# A minibinder for an ArnR1-like winged helix-turn-helix domain

The target was an ArnR1-like winged helix-turn-helix domain-containing protein from Aquificales.

Target sequence: MEKVDKQINALILKFLDKMGNEGLTIAFIEGLLYDWHLFPDRHHLMNVNIRYLVNKHYIEPKSNHPILDDAMKFRITPKGKALLKKEFIDANIDLEI

Starting binder: MISEEQKKKLIKFLSALLEQMEQLRKARQEAEKNGGDASDEEDQKIFQAIMKLFKSTFARQADRYKDSGDPEIDKLFEKLREAFQ

Here is the predicted structure of the unmutated complex.
């Protein structure tokens, strides 16, 4: 995994941590990354960063209650919060950004 | 001017945005109480970036539907305007 992807992984977790149970869509996550001058395409973000975080159970898709939301929202899990607190280490998540 | 189905979707969207704004406000207040995470430059940048994105999303919807004629939609727009002040 590229160094920039480890940074994007950490940023996604930090964004979602502020949103708690409400979560965010991929479109919002993309928009937030622009403020860090990071411009992954949607396909890369989904298949590299989001897939990794879901597979490790750091984030999860939210139950789809809003019908207007064309994209699935993601929210941070307790395991993802534990990682942000540095309770364990993941080499693919660079918390020092 | 909008269909009943479009009205229901807009109400759900605006209500969800208001809930997201309330969650962000609570998270910021809790960070301030917990000993200075609110003074961290990175943490402040994250809160500001999320707020900016929510404001721009709201502004696009407000411009499109400002004259809806629906009192529930108009009330939600007022609540959101207050939340962004």
């Amino acid at each position: 995994m590229e160094k920039v992807d480890k940074q994007i992984n950490a940023l996604i977790l930090k964004f979602l941590d502020k949103m708690g149970n409400e979560g965010l869509t991929i479109a919002f996550i993309e928009g937030l990354l622009y403020d860090w001058h990071l411009f992954p395409d949607r396909h890369h973000l989904m298949n590299v960063n989001i897939r990794y975080l879901v597979n490790k159970h750091y984030i999860e898709p939210k139950s789809n209650h809003p019908i207007l939301d064309d994209a699935m929202k993601f929210r941070i899990t307790p395991k993802g919060k534990a990682l942000l607190k540095k309770e364990f280490i993941d080499a693919n998540i660079d918390l020092e950004i | 001017m909008i269909s009943e189905e479009q009205k229901k979707k807009l109400i759900k969207f605006l209500s969800a945005l208001l809930e997201q704004m309330e969650q962000l406000r609570k998270a910021r207040q809790e960070a301030e109480k917990n000993g200075g995470d609110a003074s961290d430059e990175e943490d402040q940048k994250i809160f500001q970036a999320i707020m900016k994105l929510f404001k721009s999303t709201f502004a696009r919807q407000a411009d499109r539907y400002k004259d809806s004629g629906d009192p529930e939609i108009d009330k939600l727009f007022e609540k959101l305007r207050e939340a962004f002040q």

All structures and binding outcomes here came from computational prediction, and none was measured in an experiment.

## Contacts around target Met19 and Trp36

The first variant swapped binder Leu24 to Ile and Lys45 to Glu, and its predicted binding strength shrank sharply. Leu24, on helix 1, had grazed target Lys18 and Met19, while Lys45, on helix 2, had rested against target Trp36. The variant could not be placed reliably. Glu45 may have been repelled by nearby target Asp35, but neither swap was tested alone.

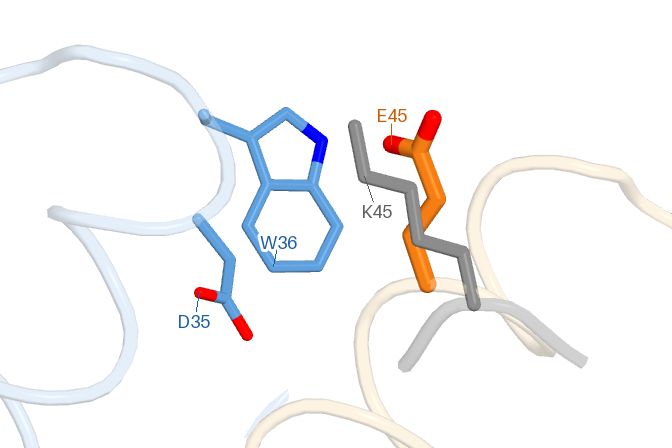
Binder Lys45 to Glu near target Asp35 and Trp36, overlaid on the earlier pose, with the old side chain gray, the new one orange and target residues blue. Only one of the repeated predictions is pictured each time, with dashes for its possible hydrogen bonds; the text follows the consensus of the predictions, so the two can differ.

With binder Gln23 to Lys and Lys66 to Gly, modelled binding seemed far weaker than for the incumbent, still the starting design. Gln23 had lain against target Met19 and Glu22, whereas Lys66 sat in a loop with no lasting contact. No dependable pose emerged. A positive charge near target Lys18 or a looser loop could have been responsible.

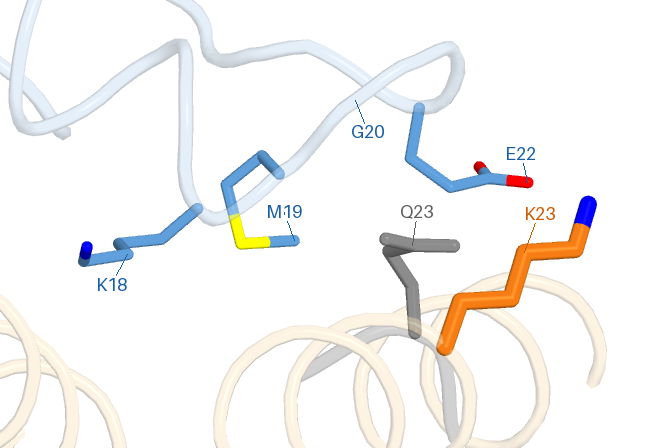
Binder Gln23 to Lys, overlaid on the earlier pose, near target Lys18, Met19 and Glu22.

With Glu42 to Leu and Ile50 to Leu installed, the binder was predicted to be far superior. Position 42 gave up a salt bridge to target Lys14 but still touched that residue and now reached target Trp36 and Ile97. Leu50 kept the contacts with target Lys18 and Leu32 and added target Met19 and Leu24. Binder Gln23 also gained a hydrogen bond to the backbone of target Lys18. Broader nonpolar contact along helix 2 probably outweighed the lost charge pair. Both swaps were carried forward in the new incumbent.

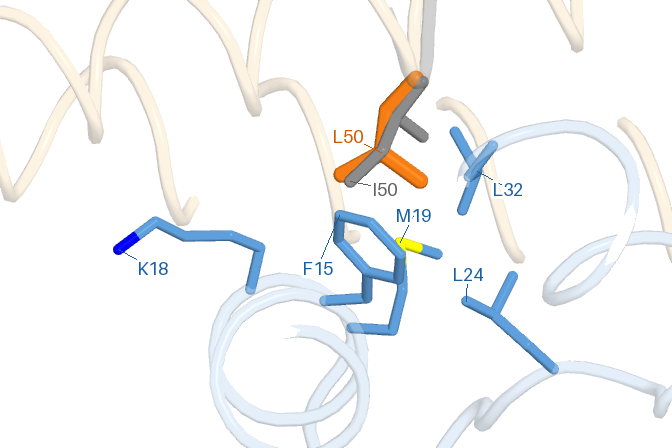
Binder Ile50 to Leu among target Phe15, Lys18, Met19, Leu24 and Leu32.

## The middle of helix 2 and its helix 1 neighbors

For the variant with Ile46 to Leu and Leu53 to Gln, predicted binding strength persisted. Leu46 retained target Lys14, Phe15 and Trp36 but lost Lys18. Gln53 still lay on target Phe28 and Leu32 and added Gly31. Nearby, binder Ala49 and Leu50 picked up target Phe15 while a few other contacts lapsed, so the changes may have balanced out. The incumbent stayed.

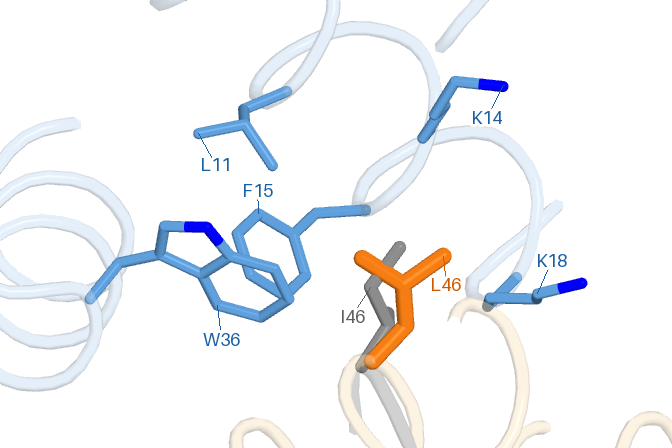
Binder Ile46 to Leu beside target Lys14, Phe15, Lys18 and Trp36.

Computed binding with Ala27 to Glu and Ile46 to Met seemed much weaker than for the incumbent. Binder Ala27 had just brushed target Lys18, and Ile46 had nestled among target Lys14, Phe15, Lys18 and Trp36. The variant found no trustworthy pose. Flexible methionine might have filled that site poorly, or glutamate might have crowded Lys18 despite their opposite charges.

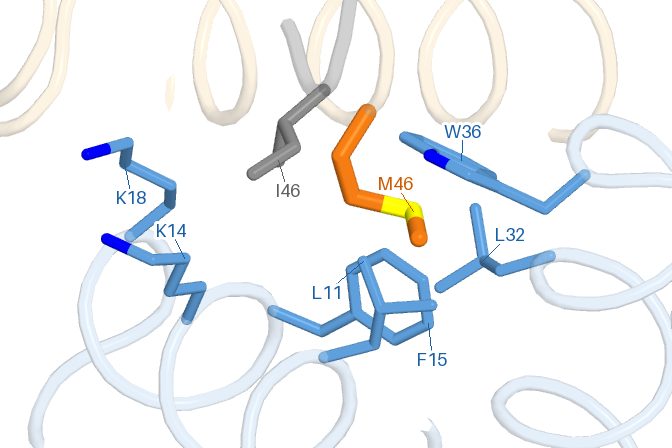
Binder Ile46 to Met, overlaid on the earlier pose, near target Lys14, Phe15, Lys18 and Trp36.

Swapping Ile46 to Tyr and Ala49 to Ser gave a binder expected to be far inferior. Tyr46 lost target Lys18. Ser49 touched target Phe15 and hydrogen-bonded to Asp35 and Trp36, which the alanine had simply rested against. However, binder Leu42 came away from target Lys14 and Trp36, and Gln23 lost its backbone hydrogen bond. The bulky ring may have displaced its neighbors at a cost the new hydrogen bonds could not repay.

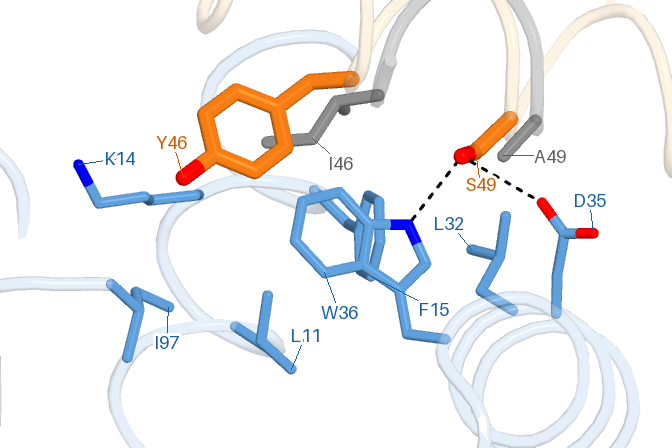
Binder Ile46 to Tyr and Ala49 to Ser near target Lys14, Phe15, Asp35 and Trp36.

With binder Leu24 to Phe and Leu53 to Trp, predicted binding strength fell steeply. The leucines had met target Met19 and target Phe28 and Leu32, respectively, and their replacements yielded no reliable complex. Since glutamine had been tolerated at position 53, bulk at either site was a likelier problem than polarity.

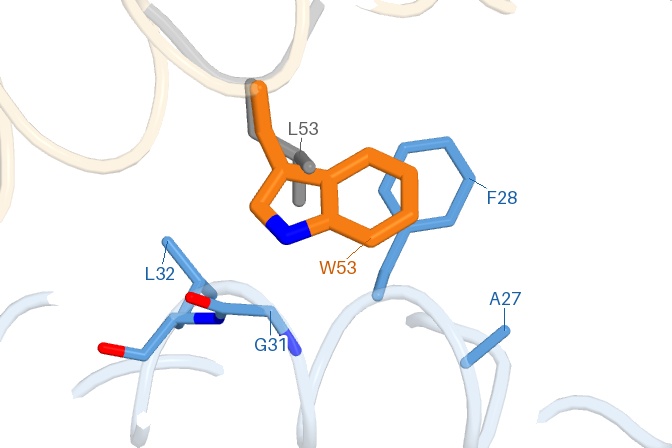
Binder Leu53 to Trp near target Phe28, Gly31 and Leu32.

Modelled binding for Leu42 to Glu with Ile46 to Leu came out far below the incumbent's. Glu42 restored the salt bridge to target Lys14 but let go of Trp36 and Ile97. Leu46 again lost target Lys18, and the backbone hydrogen bond from binder Gln23 disappeared. Leu46 had been harmless in an earlier pairing, which pointed to Glu42 and suggested that this spot favored nonpolar contact over a charge pair.

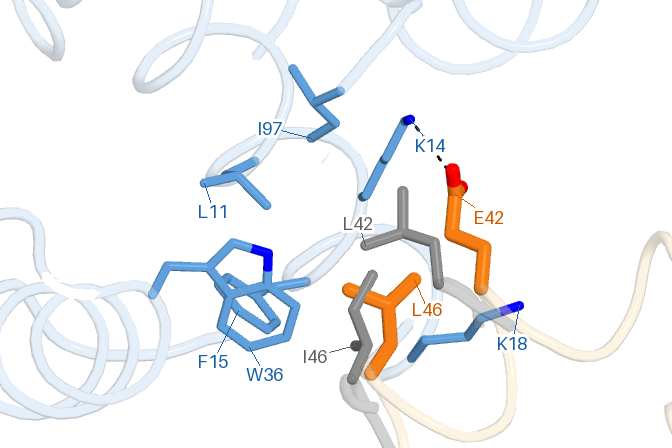
Binder Ile46 to Leu and Leu42 to Glu near target Lys14, Phe15, Trp36 and Ile97.

## Outlying positions and the surroundings of target Lys18 and Asp35

With Arg25 to Lys and Gln61 to Tyr installed, the binder was predicted to be superior. Neither position, on helices 1 and 2 respectively, held a steady target contact before or after. Binder Leu17 newly met target Phe28, but the contacts did not explain how the swaps helped. This variant became the incumbent.

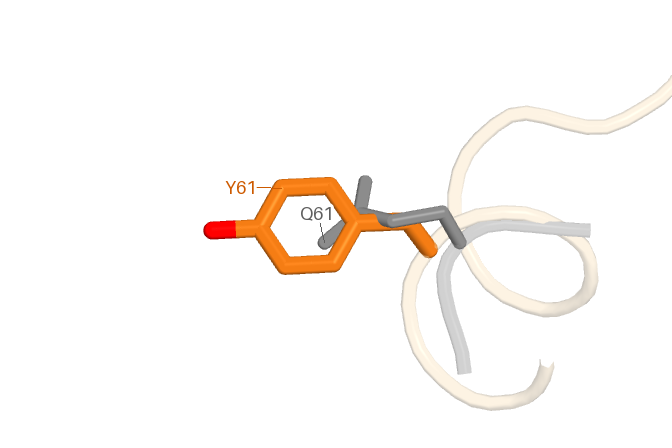
Binder Gln61 to Tyr, with no target residue close enough to draw.

For Leu10 to Val, Lys45 to Arg and Ala49 to Ile together, expected binding strength shrank greatly. Binder Leu10 had made no lasting contact, Lys45 had leaned on target Trp36, and Ala49 had sat against target Asp35 and Trp36. The variant's placement was uncertain. Branched isoleucine may not have fitted where a single methyl group had been.

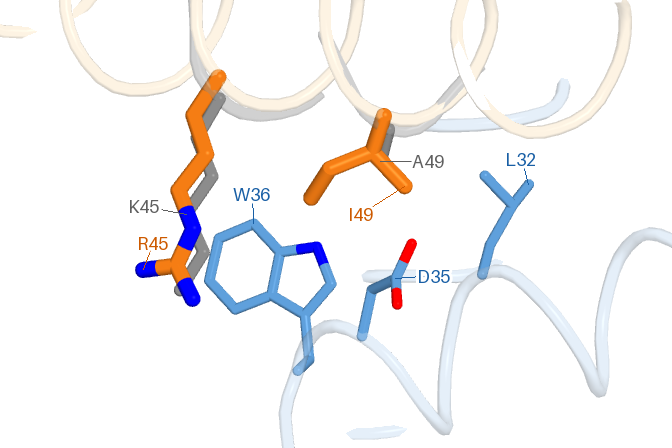
Binder Ala49 to Ile and Lys45 to Arg near target Leu32, Asp35 and Trp36.

Predicted binding with binder Leu24 to Val, Asp43 to Glu and Ile46 to Ala seemed far weaker than for the incumbent. Leu24 had touched target Met19, and Asp43 had formed a salt bridge with target Lys18. No credible pose remained. Alanine probably left a gap beside target Phe15 and Trp36, though the other swaps could have contributed.

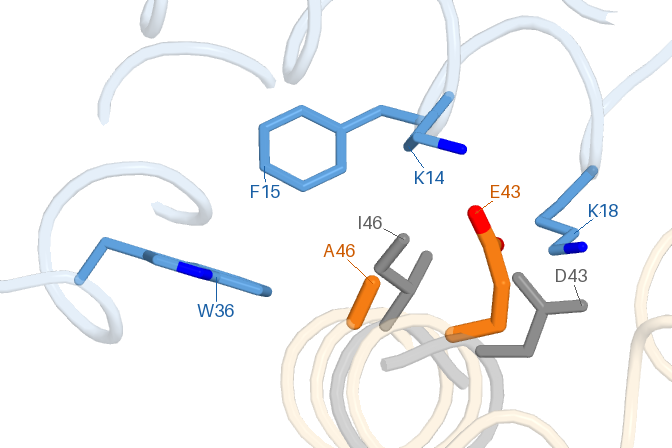
Binder Ile46 to Ala and Asp43 to Glu, overlaid on the earlier pose, near target Lys14, Phe15, Lys18 and Trp36.

Phe47 to Tyr with Leu50 to Met produced a binder computed to be about equivalent. Tyr47 lay against target Lys18 as the phenylalanine had. Met50 kept target Lys18, Met19 and Leu32 and traded target Leu24 for Phe15. Another nonpolar chain of similar size apparently served this patch, but neither swap was kept.

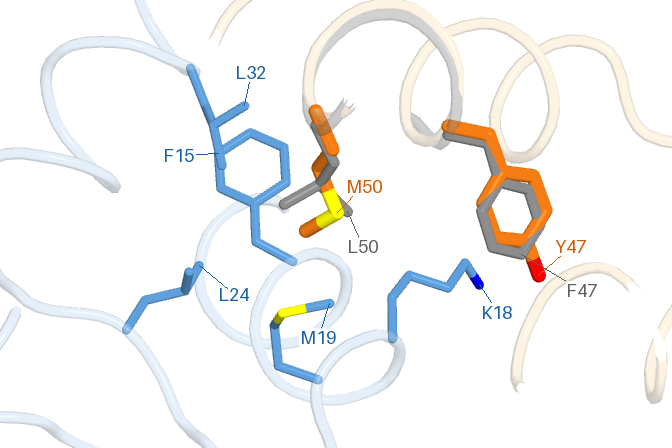
Binder Leu50 to Met and Phe47 to Tyr near target Phe15, Lys18, Met19, Leu24 and Leu32.

With Leu42 to Glu, Lys45 to Arg and Ala49 to Ile, modelled binding strength dropped sharply. All three original side chains had touched target Trp36, and the variant had no well-defined pose. Each swap had already appeared in a much weaker variant, so the blame could not be divided.

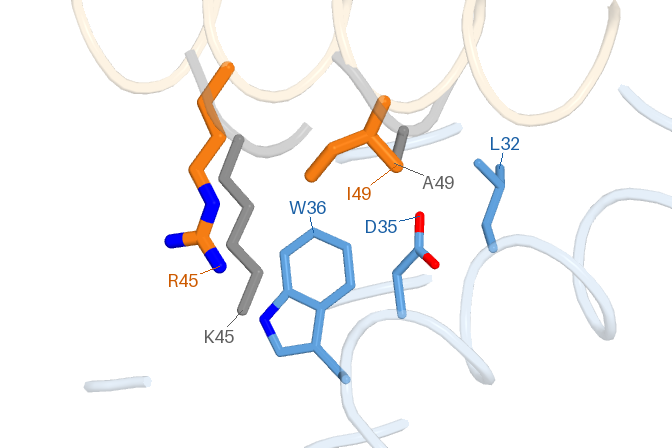
Binder Ala49 to Ile and Lys45 to Arg beside target Asp35 and Trp36.

Computed binding for Ala27 to Arg, Asp43 to Glu and Ala49 to Leu also seemed far below the incumbent's. Binder Ala27 and Asp43 had both engaged target Lys18, and the new complex could not be modelled with confidence. Arginine could have repelled that lysine, while leucine at position 49 could have crowded target Asp35 and Trp36.

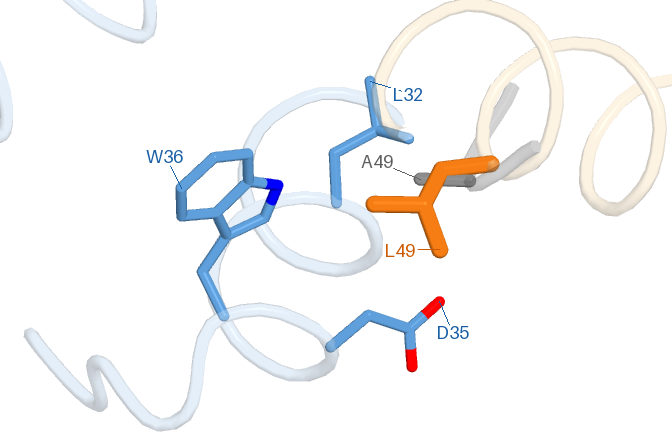
Binder Ala49 to Leu near target Leu32, Asp35 and Trp36.

## The charged rim

With Ala16 to Asp, Glu19 to Ala and Lys52 to Arg installed, the binder was predicted to be superior. Ala16 had only skimmed target Lys73, whereas Asp16 formed a salt bridge with it. Ala19 removed a negative charge from beside target Glu22, and Arg52 preserved the salt bridge to target Asp35. Better charge matching plausibly explained the gain, even though binder Lys12 now lay near target Lys73. All three swaps entered the new incumbent.

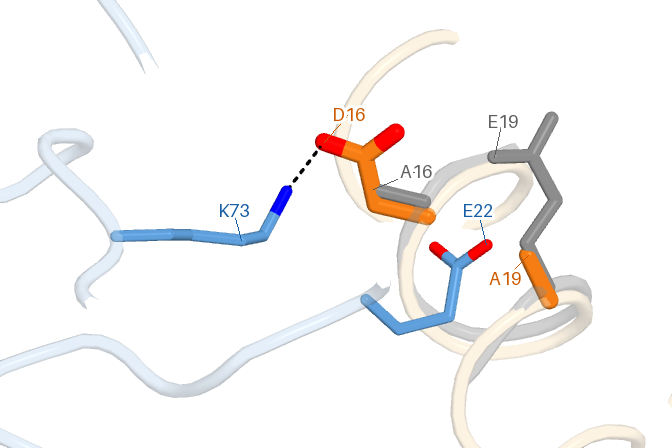
Binder Ala16 to Asp and Glu19 to Ala near target Lys73 and Glu22.

For Lys45 to Arg with Phe47 to His, expected binding strength held about steady. Arg45 rested on target Trp36 as lysine had, while His47 lost steady contact with target Lys18, which binder Leu24 picked up. Arginine's tolerance here cast more suspicion on Ile49 in the earlier variants containing both. The incumbent was retained.

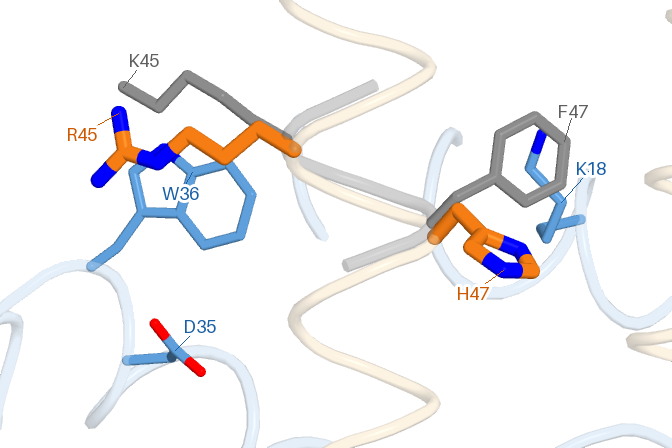
Binder Lys45 to Arg and Phe47 to His near target Lys18, Asp35 and Trp36.

## Binder positions 42, 50 and 52

Predicted binding with Leu42 to Tyr and Leu50 to Asn seemed far weaker than for the incumbent. Leu42 had covered target Trp36 and Ile97, and Leu50 had covered target Met19, Leu24 and Leu32. No reliable pose was found. A polar amide probably suited that greasy patch badly, and tyrosine may have been too large at position 42.

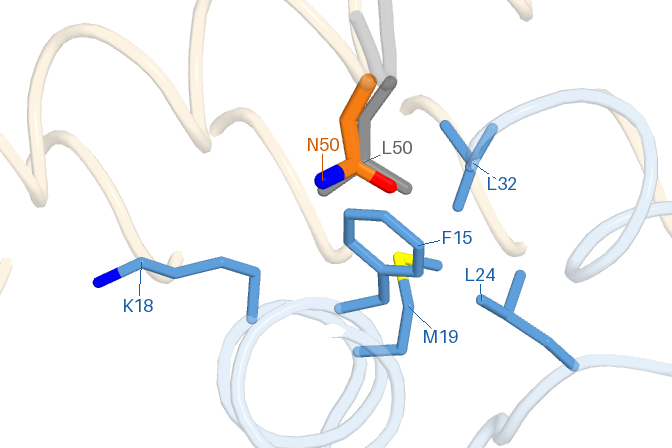
Binder Leu50 to Asn among target Phe15, Lys18, Met19, Leu24 and Leu32.

Leu42 to Arg, Leu50 to Lys and Arg52 to Glu made a binder modelled as far inferior. It adopted a different pose, in which Arg42 and Glu52 had no steady contacts and Lys50 touched only target Met19. In the former pose, these swaps would have set like charges near target Lys14, Lys18 and Asp35, which may have driven the shift.

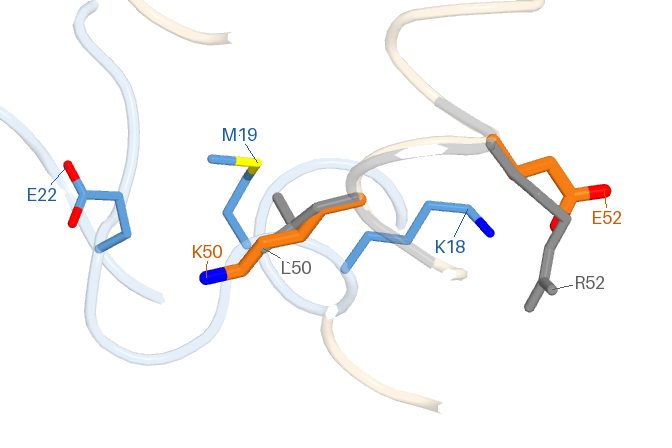
Binder Leu50 to Lys and Arg52 to Glu, with the old binder overlaid on the new pose, near target Lys18, Met19 and Glu22.

## The resulting interface

The best design combined Ala16 to Asp, Glu19 to Ala, Arg25 to Lys, Glu42 to Leu, Ile50 to Leu, Lys52 to Arg and Gln61 to Tyr. It had a confidently modelled interface and was predicted to bind far better than the start.

Final binder: MISEEQKKKLIKFLSDLLAQMEQLKKARQEAEKNGGDASDELDQKIFQALMRLFKSTFARYADRYKDSGDPEIDKLFEKLREAFQ

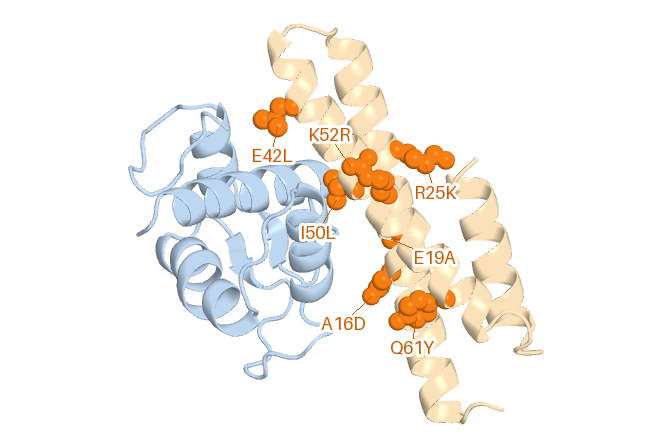
The final complex, with the target pale blue, the binder pale orange and side chains that differ from the start as orange spheres.

The predictions favored medium-sized nonpolar side chains along binder helix 2: Leu42 against target Trp36 and Ile97, Ile or Leu at 46 against target Phe15, and Leu or Met at 50 against target Met19 and Leu32. Binder Phe13, Leu17, Leu53, Phe54 and Thr57 gathered around target Phe28. On helix 1, Gln20 and Gln23 hydrogen-bonded to the target backbone.

At the rim, the favored design paired binder Asp16 with target Lys73, Asp43 with target Lys18 and Arg52 with target Asp35, and left position 19 uncharged beside target Glu22. Positions 45 and 47 tolerated modest changes.

The predictions argued against charged residues at binder position 42, polar or charged ones at 50, anything larger than alanine at 27 or 49, tryptophan at 53, and replacing Leu24 or moving far from isoleucine's shape at 46. Because the swaps always came in groups, these cautions remained inferences.